The target was an addiction module toxin of the HicA family, from unclassified Elusimicrobiota.

Target sequence: MRITPVKTSKIKKLLERHGWVKDRQNGSHIAYIKDNEPRPIIVIDESETDKWLVKQIMGRLNLSKHHFYQEIRKL

Starting minibinder sequence: MSFSSLSRRTRRFLRRYPRRFINYAGSLVFDLEWLLRKVRSRRGGPLSEEEVRRLIEIILQDYYERFRGSMDDARDELREILREEQ

In silico complex, binder last:
């Protein structure tokens, strides 16, 4: 299983399901925050979220590739 | 070999690659701004110059490692595209 780009709308929904909320946006960059997390997750407001950012989000959410894409398919 | 003979996958890759630098820079700045704001809020006042320097170093090291990994991934991705086209 390889990491592929994901629709950004699904990335946003995934973050929300994991307790992250949109805080602010500066241009194409959106900061998502969560209580007791010291750093935000930054999402790029494009139609697709590229592999490099998918990989980072996957790690930040502590999800395996399998579980990550299993959740994405439901969204 | 002319540029027009490259596959759609290769042309898309080459078109999107520089955007990674722009996006990393924007993410770094946003991440740092957030960290500084959160630490200042917990402290209830302005951060010292030394505290700011320490936070910047943490963020820079993190983004340096992400950048290196992303460049390695990009190189490997391009190699795979070109290999499959042979």
């Amino acid at each position: 299983m390889r990491i592929t780009p994901v629709k950004t709308s699904k990335i946003k929904k995934l973050l929300e399901r994991h307790g992250w909320v949109k805080d602010r946006q500066n241009g194409s960059h959106i900061a998502y925050i969560k209580d007791n997390e010291p750093r935000p997750i930054i999402v790029i407001d494009e139609s697709e979220t590229d592999k490099w950012l998918v990989k980072q989000i996957m790690g930040r959410l502590n999800l395996s590739k399998h579980h990550f894409y299993q959740e994405i398919r439901k969204l | 070999m002319s540029f027009s003979s490259l596959s759609r996958r290769t042309r898309r890759f080459l078109r999107r690659y520089p955007r990674r630098f722009i996006n990393y820079a924007g993410s770094l700045v946003f991440d740092l701004e957030w960290l500084l704001r959160k630490v200042r809020s917990r402290r209830g006042g302005p951060l010292s110059e030394e505290e700011v320097r320490r936070l910047i170093e943490i963020i820079l090291q993190d983004y340096y490692e992400r950048f290196r990994g992303s460049m390695d991934d990009a190189r490997d991705e391009l190699r795979e595209i070109l290999r499959e086209e042979q």

All structures and binding changes described here were computed from modelled interfaces, and none was measured.

Trial 1 tested Phe30Glu+Asp73Pro on the starting design, the first baseline. Phe30, in binder helix 1, lay against target Arg24, Gln25, Asn26, His29, Ile30, Ala31 and Ile42, while Asp73, in binder helix 2, formed a salt bridge with target Lys55. The double substitution reduced predicted affinity and was dropped. No reliable bound structure emerged. A carboxylate probably suited the partly nonpolar patch poorly, and proline may have distorted helix 2, but the effects could not be separated.

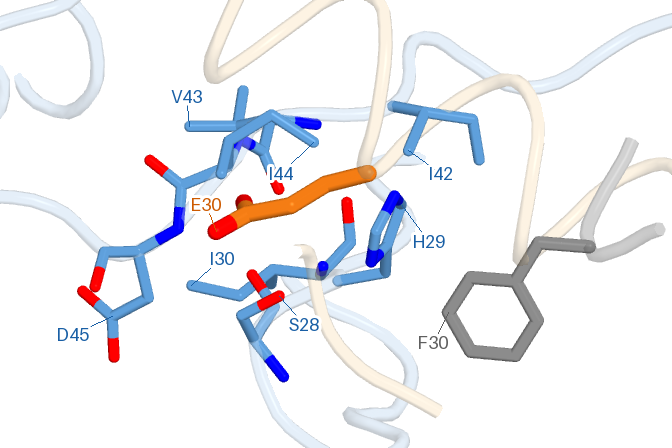
Phe30Glu is overlaid on the earlier design's pose, with the old side chain gray, the new one orange, and target residues including His29, Ile30 and Ile42 blue. In every panel, a dashed line is a polar contact in that particular model; the text counts only contacts that most of the models share.

Trial 2 combined Phe30Gly+Glu77Asp. Binder Phe30 covered the patch around target His29 and Ile42, whereas binder Glu77, in helix 2, only grazed target Lys51. The computed verdict on this variant was an impaired binder, and the baseline stood. The complex could not be modelled with confidence. Removal of the aromatic ring seemed the likelier cause, given its broad contact, although Phe30 had again been mutated alongside another residue.

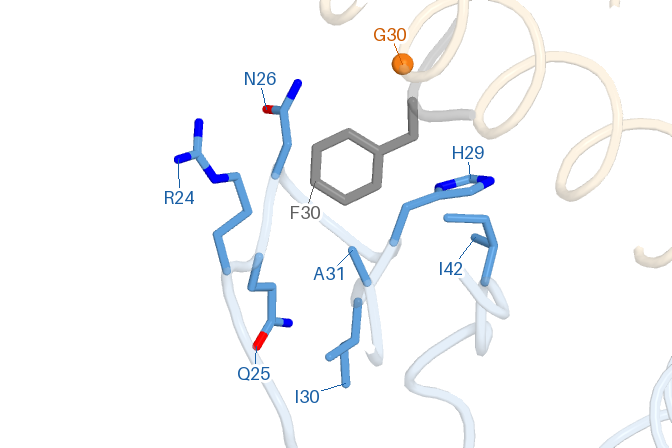
Phe30Gly is overlaid on the earlier design's pose, near target Arg24, Asn26, His29 and Ile42.

Trial 3 was Ile59Arg, in binder helix 2, where the isoleucine rested against target Arg39. When it was introduced into the baseline, predicted binding declined, and it was discarded. The variant's placement was too uncertain to assign contacts. Plausibly, the mutation exchanged a useful nonpolar contact for repulsion between neighboring arginines.

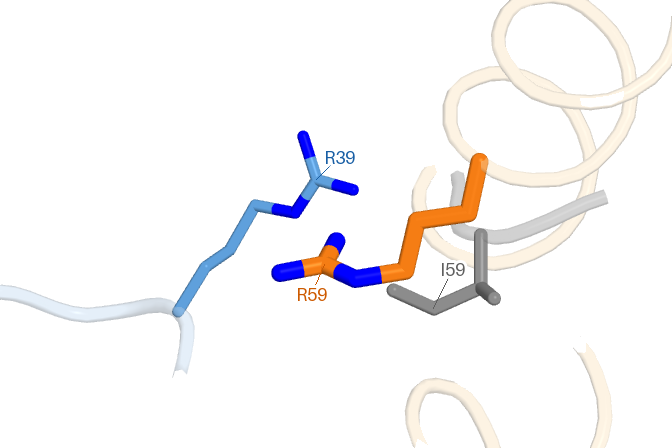
Ile59Arg is shown beside target Arg39.

Trial 4 tested Arg66Ser in binder helix 2. The arginine touched and hydrogen-bonded to target Gln56, and sat near the like charges of target Arg39 and Arg60. With Arg66Ser in the binder, predicted affinity rose sharply, and the variant became the baseline. Ser66 kept the hydrogen bond and contacted target Trp52. Binder Asn23 gained a hydrogen bond to target Glu46 but left target Trp52, binder Leu55 settled against target Pro38 and Arg39, and binder Asp73 lost its bridge to target Lys55. The small, neutral serine probably relieved charge repulsion while still offering Gln56 a polar partner.

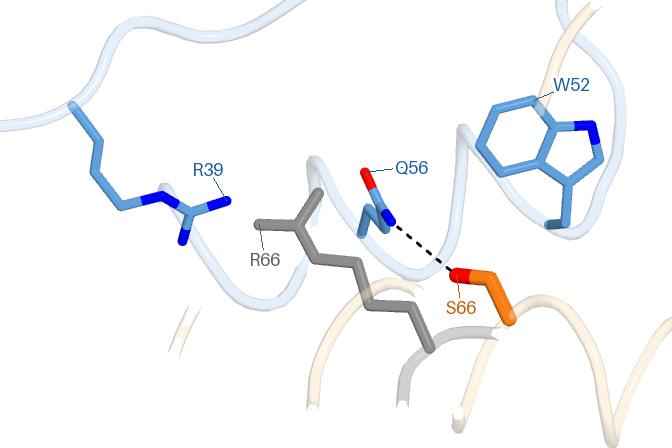
Arg66Ser is shown with target Arg39, Trp52 and Gln56.

Trial 5 paired Arg37Tyr+Leu55Phe. Binder Arg37, in helix 1, lay against the similarly charged target Arg24, and binder Leu55, in helix 2, against target Pro38 and Arg39. Together, the changes decreased the binder's modelled affinity, and neither was kept. Tyr37 made only marginal contact with Arg24, while Phe55 retained the leucine's partners. Lost packing at position 37 or extra bulk at 55 may have outweighed any relief of repulsion.

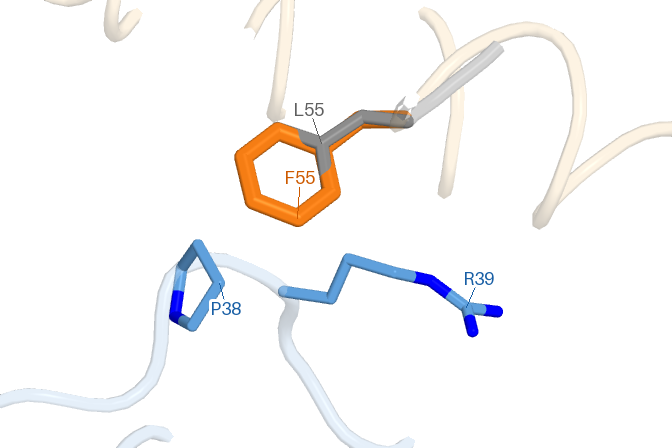
Leu55Phe is shown with target Pro38 and Arg39.

Trial 6 was Asp31Tyr, in binder helix 1, where the aspartate formed a salt bridge with target Arg39. The substitution reduced predicted affinity and was dropped. Tyr31 hydrogen-bonded to the backbone of target Pro40 and leaned on target Pro40 and Ile42. Elsewhere, binder Asn23 lost its backbone hydrogen bond with target His29, and binder Tyr24 and Ile59 parted from target Trp52 and Arg39, respectively. The bulky ring apparently gave up the polar link to Arg39 and unsettled the surrounding interface.

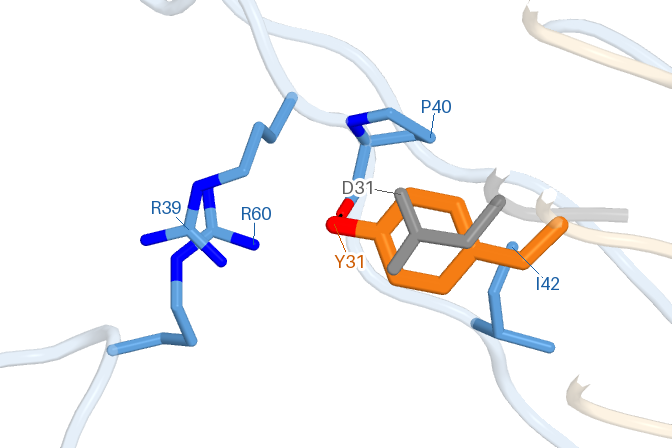
Asp31Tyr is shown among target Arg39, Pro40, Ile42 and Arg60.

Trial 7 tested Asp62Ser in binder helix 2, at another aspartate bridged to target Arg39. The prediction for this variant was an impaired binder, leaving the baseline unchanged. Ser62 scarcely reached target Arg39 or Gln56. A short, uncharged side chain probably could not replace the carboxylate in this positively charged region.

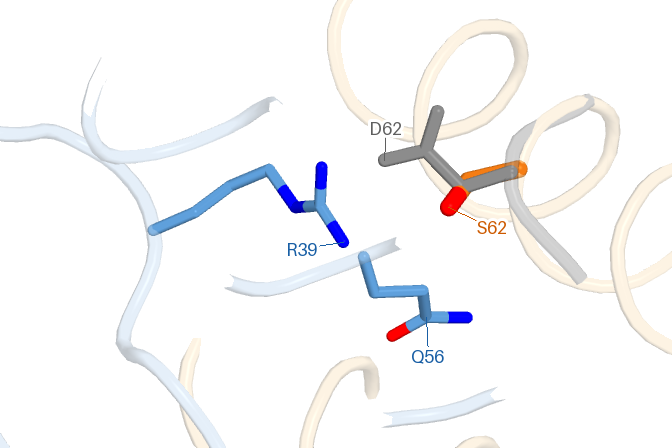
Asp62Ser is shown with target Arg39 and Gln56.

Trial 8 combined Asn23Arg+Asp31Tyr. Binder Asn23, in helix 1, had a backbone hydrogen bond with target His29, touched target Ile44 and hydrogen-bonded to target Glu46; binder Asp31 paired with target Arg39. When both mutations entered the baseline, predicted binding declined steeply, and the pair was discarded. No dependable pose was obtained. Since Asp31Tyr alone had cost less, the long arginine probably added to the damage, perhaps by crowding the site that asparagine had fitted.

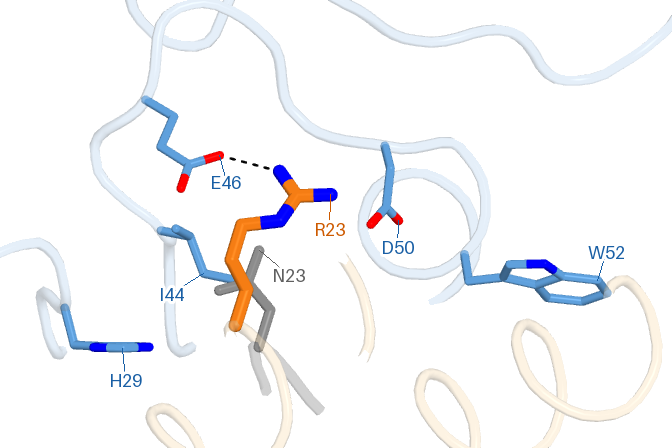
Asn23Arg is shown with target His29, Ile44, Glu46, Asp50 and Trp52.

Trial 9 paired Asn23Ile+Leu55Phe. Binder Asn23 engaged target His29, Ile44 and Glu46, and binder Leu55 touched target Pro38 and Arg39. With these mutations in the binder, computed affinity fell sharply, and the baseline stood. Ile23 preserved the backbone hydrogen bond and the Ile44 contact, but not the hydrogen bond to Glu46. Phe55 kept the leucine's contacts, while binder Phe30 lost touch with target Ile30. Loss of the asparagine's amide was a plausible cause, although Leu55Phe, also present in trial 5, could have contributed.

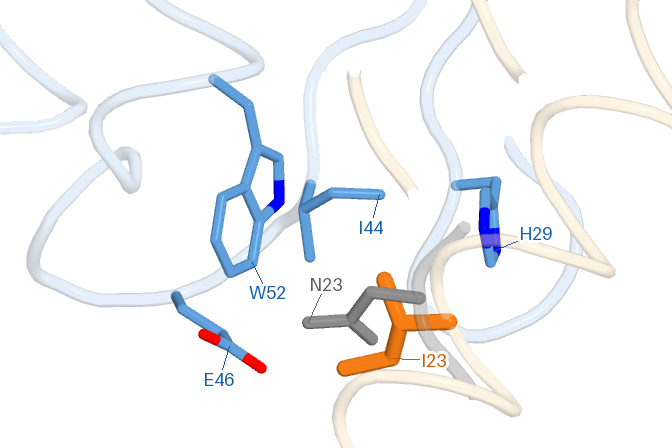
Asn23Ile is shown with target His29, Ile44, Glu46 and Trp52.

Trial 10 was Asp62Gly, at the helix 2 aspartate that paired with target Arg39. Within the binder, this change greatly decreased predicted affinity and was not kept. The bound arrangement was uncertain. Like serine, glycine removed the carboxylate, and its backbone flexibility may also have loosened the helix, which would account for the larger penalty.

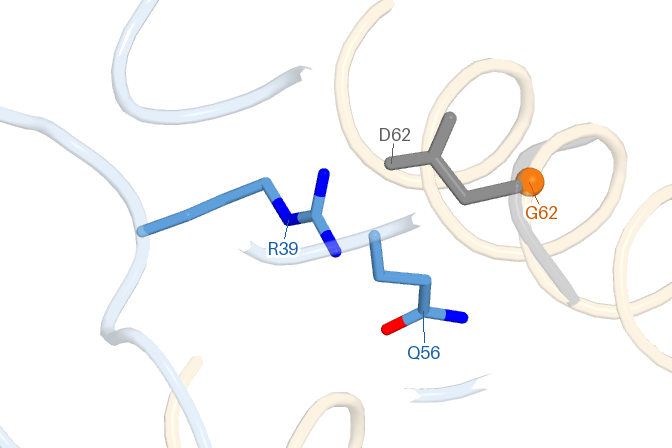
Asp62Gly is shown near target Arg39 and Gln56.

Trial 11 tested Arg20Gln+Val29Leu in binder helix 1. In the baseline, Arg20 formed a salt bridge with target Asp50, and Val29 had no consistent contact with the target. The double substitution enhanced predicted affinity, and both mutations joined the baseline. Gln20 lay against target Trp52, while Leu29 still lacked a regular target partner. Glutamine may have suited the tryptophan surface, or leucine, which favors helices more than valine does, may have steadied the binder. Neither could be credited alone.

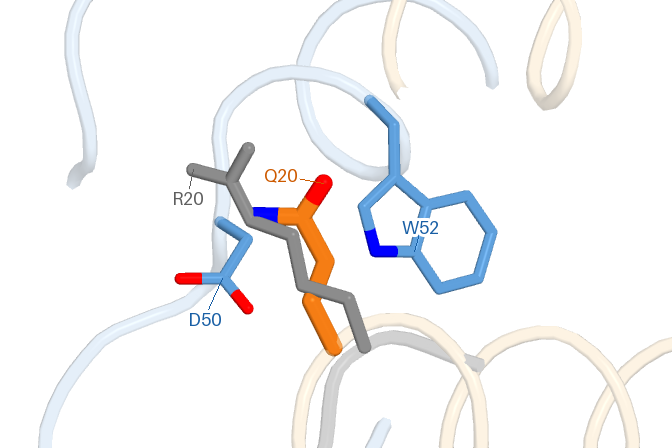
Arg20Gln is shown with target Asp50 and Trp52.

Trial 12 was Asp73Glu, in binder helix 2, where the aspartate now bridged to target Lys51. The computed verdict was an improved binder, which became the baseline. Glu73 kept that salt bridge, binder Asp62 gained contact with target Gln56, and binder Tyr63 and Phe67 closed onto target Trp52. The extra methylene probably let the charge pair persist while helix 2 settled more snugly against the target's helix.

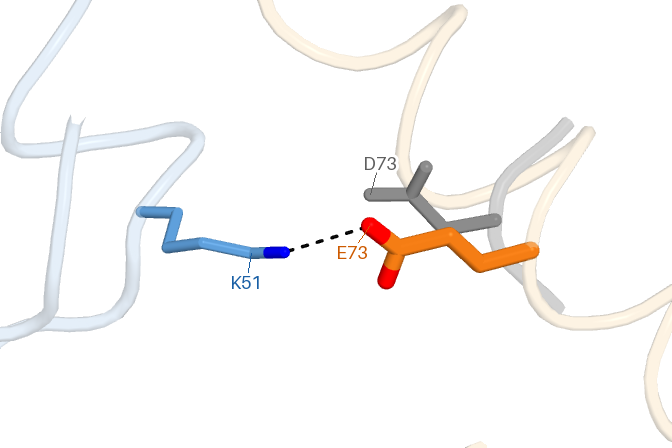
Asp73Glu is shown beside target Lys51.

Trial 13 tested Leu35Tyr in binder helix 1, where the leucine made no persistent target contact. When it was introduced into the baseline, modelled binding declined greatly, and it was dropped. Tyr35 contacted target Pro38, which binder Leu55 no longer touched. Binder Gln20 gained contact with target Asp50, and binder Trp34 a hydrogen bond to target Asp23. These contacts did not explain so large a loss, though tyrosine may have disturbed packing between the binder's own helices.

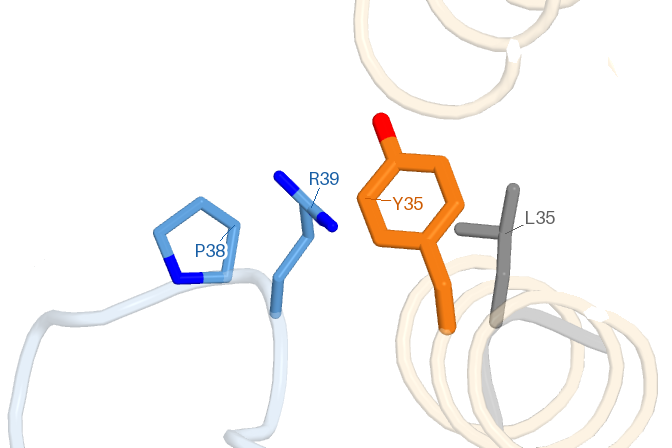
Leu35Tyr is shown with target Pro38 and Arg39.

Trial 14 was Asp31Pro, at the helix 1 aspartate bridged to target Arg39. With this mutation in the binder, predicted affinity fell steeply, and the baseline was retained. Pro31 touched target Pro40 and Ile42 but offered Arg39 no polar partner. Lacking a backbone amide hydrogen, proline probably also strained the helix next to binder Phe30.

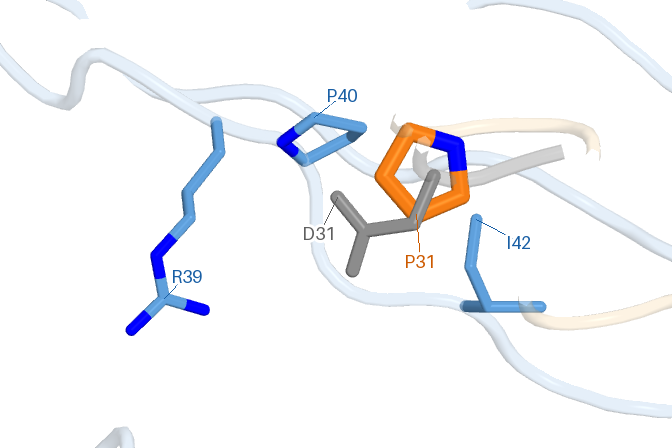
Asp31Pro is shown with target Arg39, Pro40 and Ile42.

Trial 15 tested Gly26Asp in binder helix 1, where the glycine just brushed target His29. The change strongly decreased the binder's predicted affinity and was discarded. Asp26 pressed against His29, while binder Asn23 lost its backbone hydrogen bond with that histidine and binder Asp62 lost contact with target Gln56. The absence of a side chain had probably allowed the helix to approach the target strand closely.

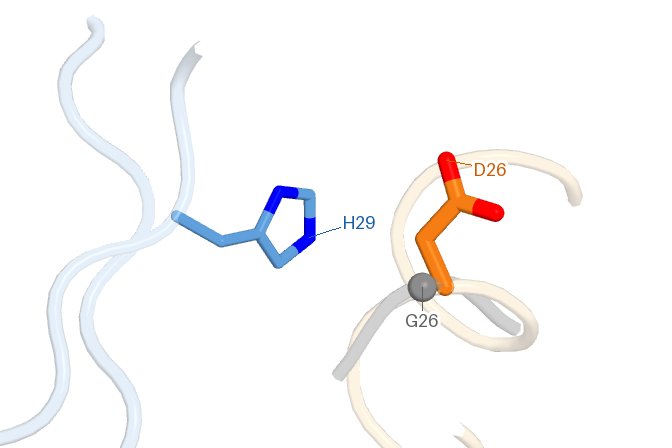
Gly26Asp is shown beside target His29.

Trial 16 was Asp31Gln, again replacing a binder aspartate paired with target Arg39. The substitution was roughly neutral for predicted affinity, so the baseline kept Asp31. Gln31 hydrogen-bonded to Arg39 and to the backbone of target Pro40, resting against both, and binder Gln20 gained contact with target Asp50. Set beside the tyrosine and proline results, this suggested that a polar link to Arg39 mattered more here than a negative charge.

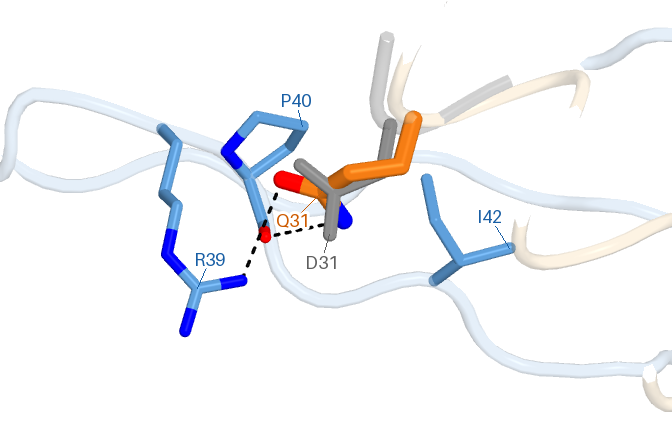
Asp31Gln is shown with target Arg39, Pro40 and Ile42.

Trial 17 tested Trp34Val in binder helix 1, where the tryptophan spanned target Asp23, Arg24, Ile33 and Pro40. The predicted verdict was a severely impaired binder, and the mutation was dropped. Of those partners, Val34 reached only Pro40. Binder Asp31 gained contact with target Pro40, and binder Lys38 touched target Pro38 and hydrogen-bonded to the backbone of target Glu37. However, binder Asp62 and Phe67 parted from target Gln56 and Trp52, respectively. Valine was probably too small to replace the broad indole surface.

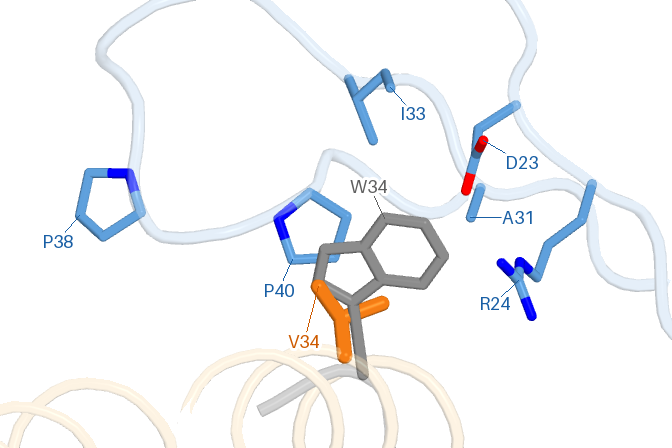
Trp34Val is shown with target residues including Asp23, Arg24, Ile33 and Pro40.

The best design overall carried Arg20Gln+Val29Leu+Arg66Ser+Asp73Glu. It had a confidently modelled interface and was predicted to bind far better than the start.

Final sequence: MSFSSLSRRTRRFLRRYPRQFINYAGSLLFDLEWLLRKVRSRRGGPLSEEEVRRLIEIILQDYYESFRGSMDEARDELREILREEQ

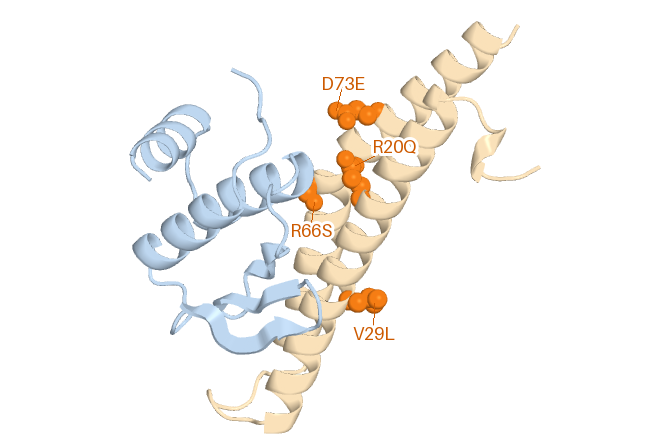
The whole final complex is shown with the target pale blue, the binder pale orange, and side chains that differ from the start as orange spheres.

On binder helix 1, the predictions favored large aromatics against the target's strands: Trp34 over target Ile33 and the nearby loop residue Pro40, and, judging from paired mutations, Phe30 over target His29, Ala31 and Ile42. They also favored tiny Gly26 beside target His29, with which binder Asn23 and Ser27 made backbone hydrogen bonds, and probably a compact amide at position 23 to reach target Glu46. Target Arg39 was best served by an acid at binder position 62, an acid or amide at 31, and nonpolar Ile59.

On binder helix 2, the predictions favored small, polar Ser66 facing target Gln56 and the longer acid Glu73 facing target Lys51, with binder Tyr63 and Phe67 joining Tyr24 of helix 1 around target Trp52. Binder Gln20 and Leu29 were favored as a pair. The predictions argued against positive charge near target Arg39 and Arg60, tyrosine at binder positions 31 or 35, a small side chain at 34, and proline or glycine in place of helical residues that contacted the target.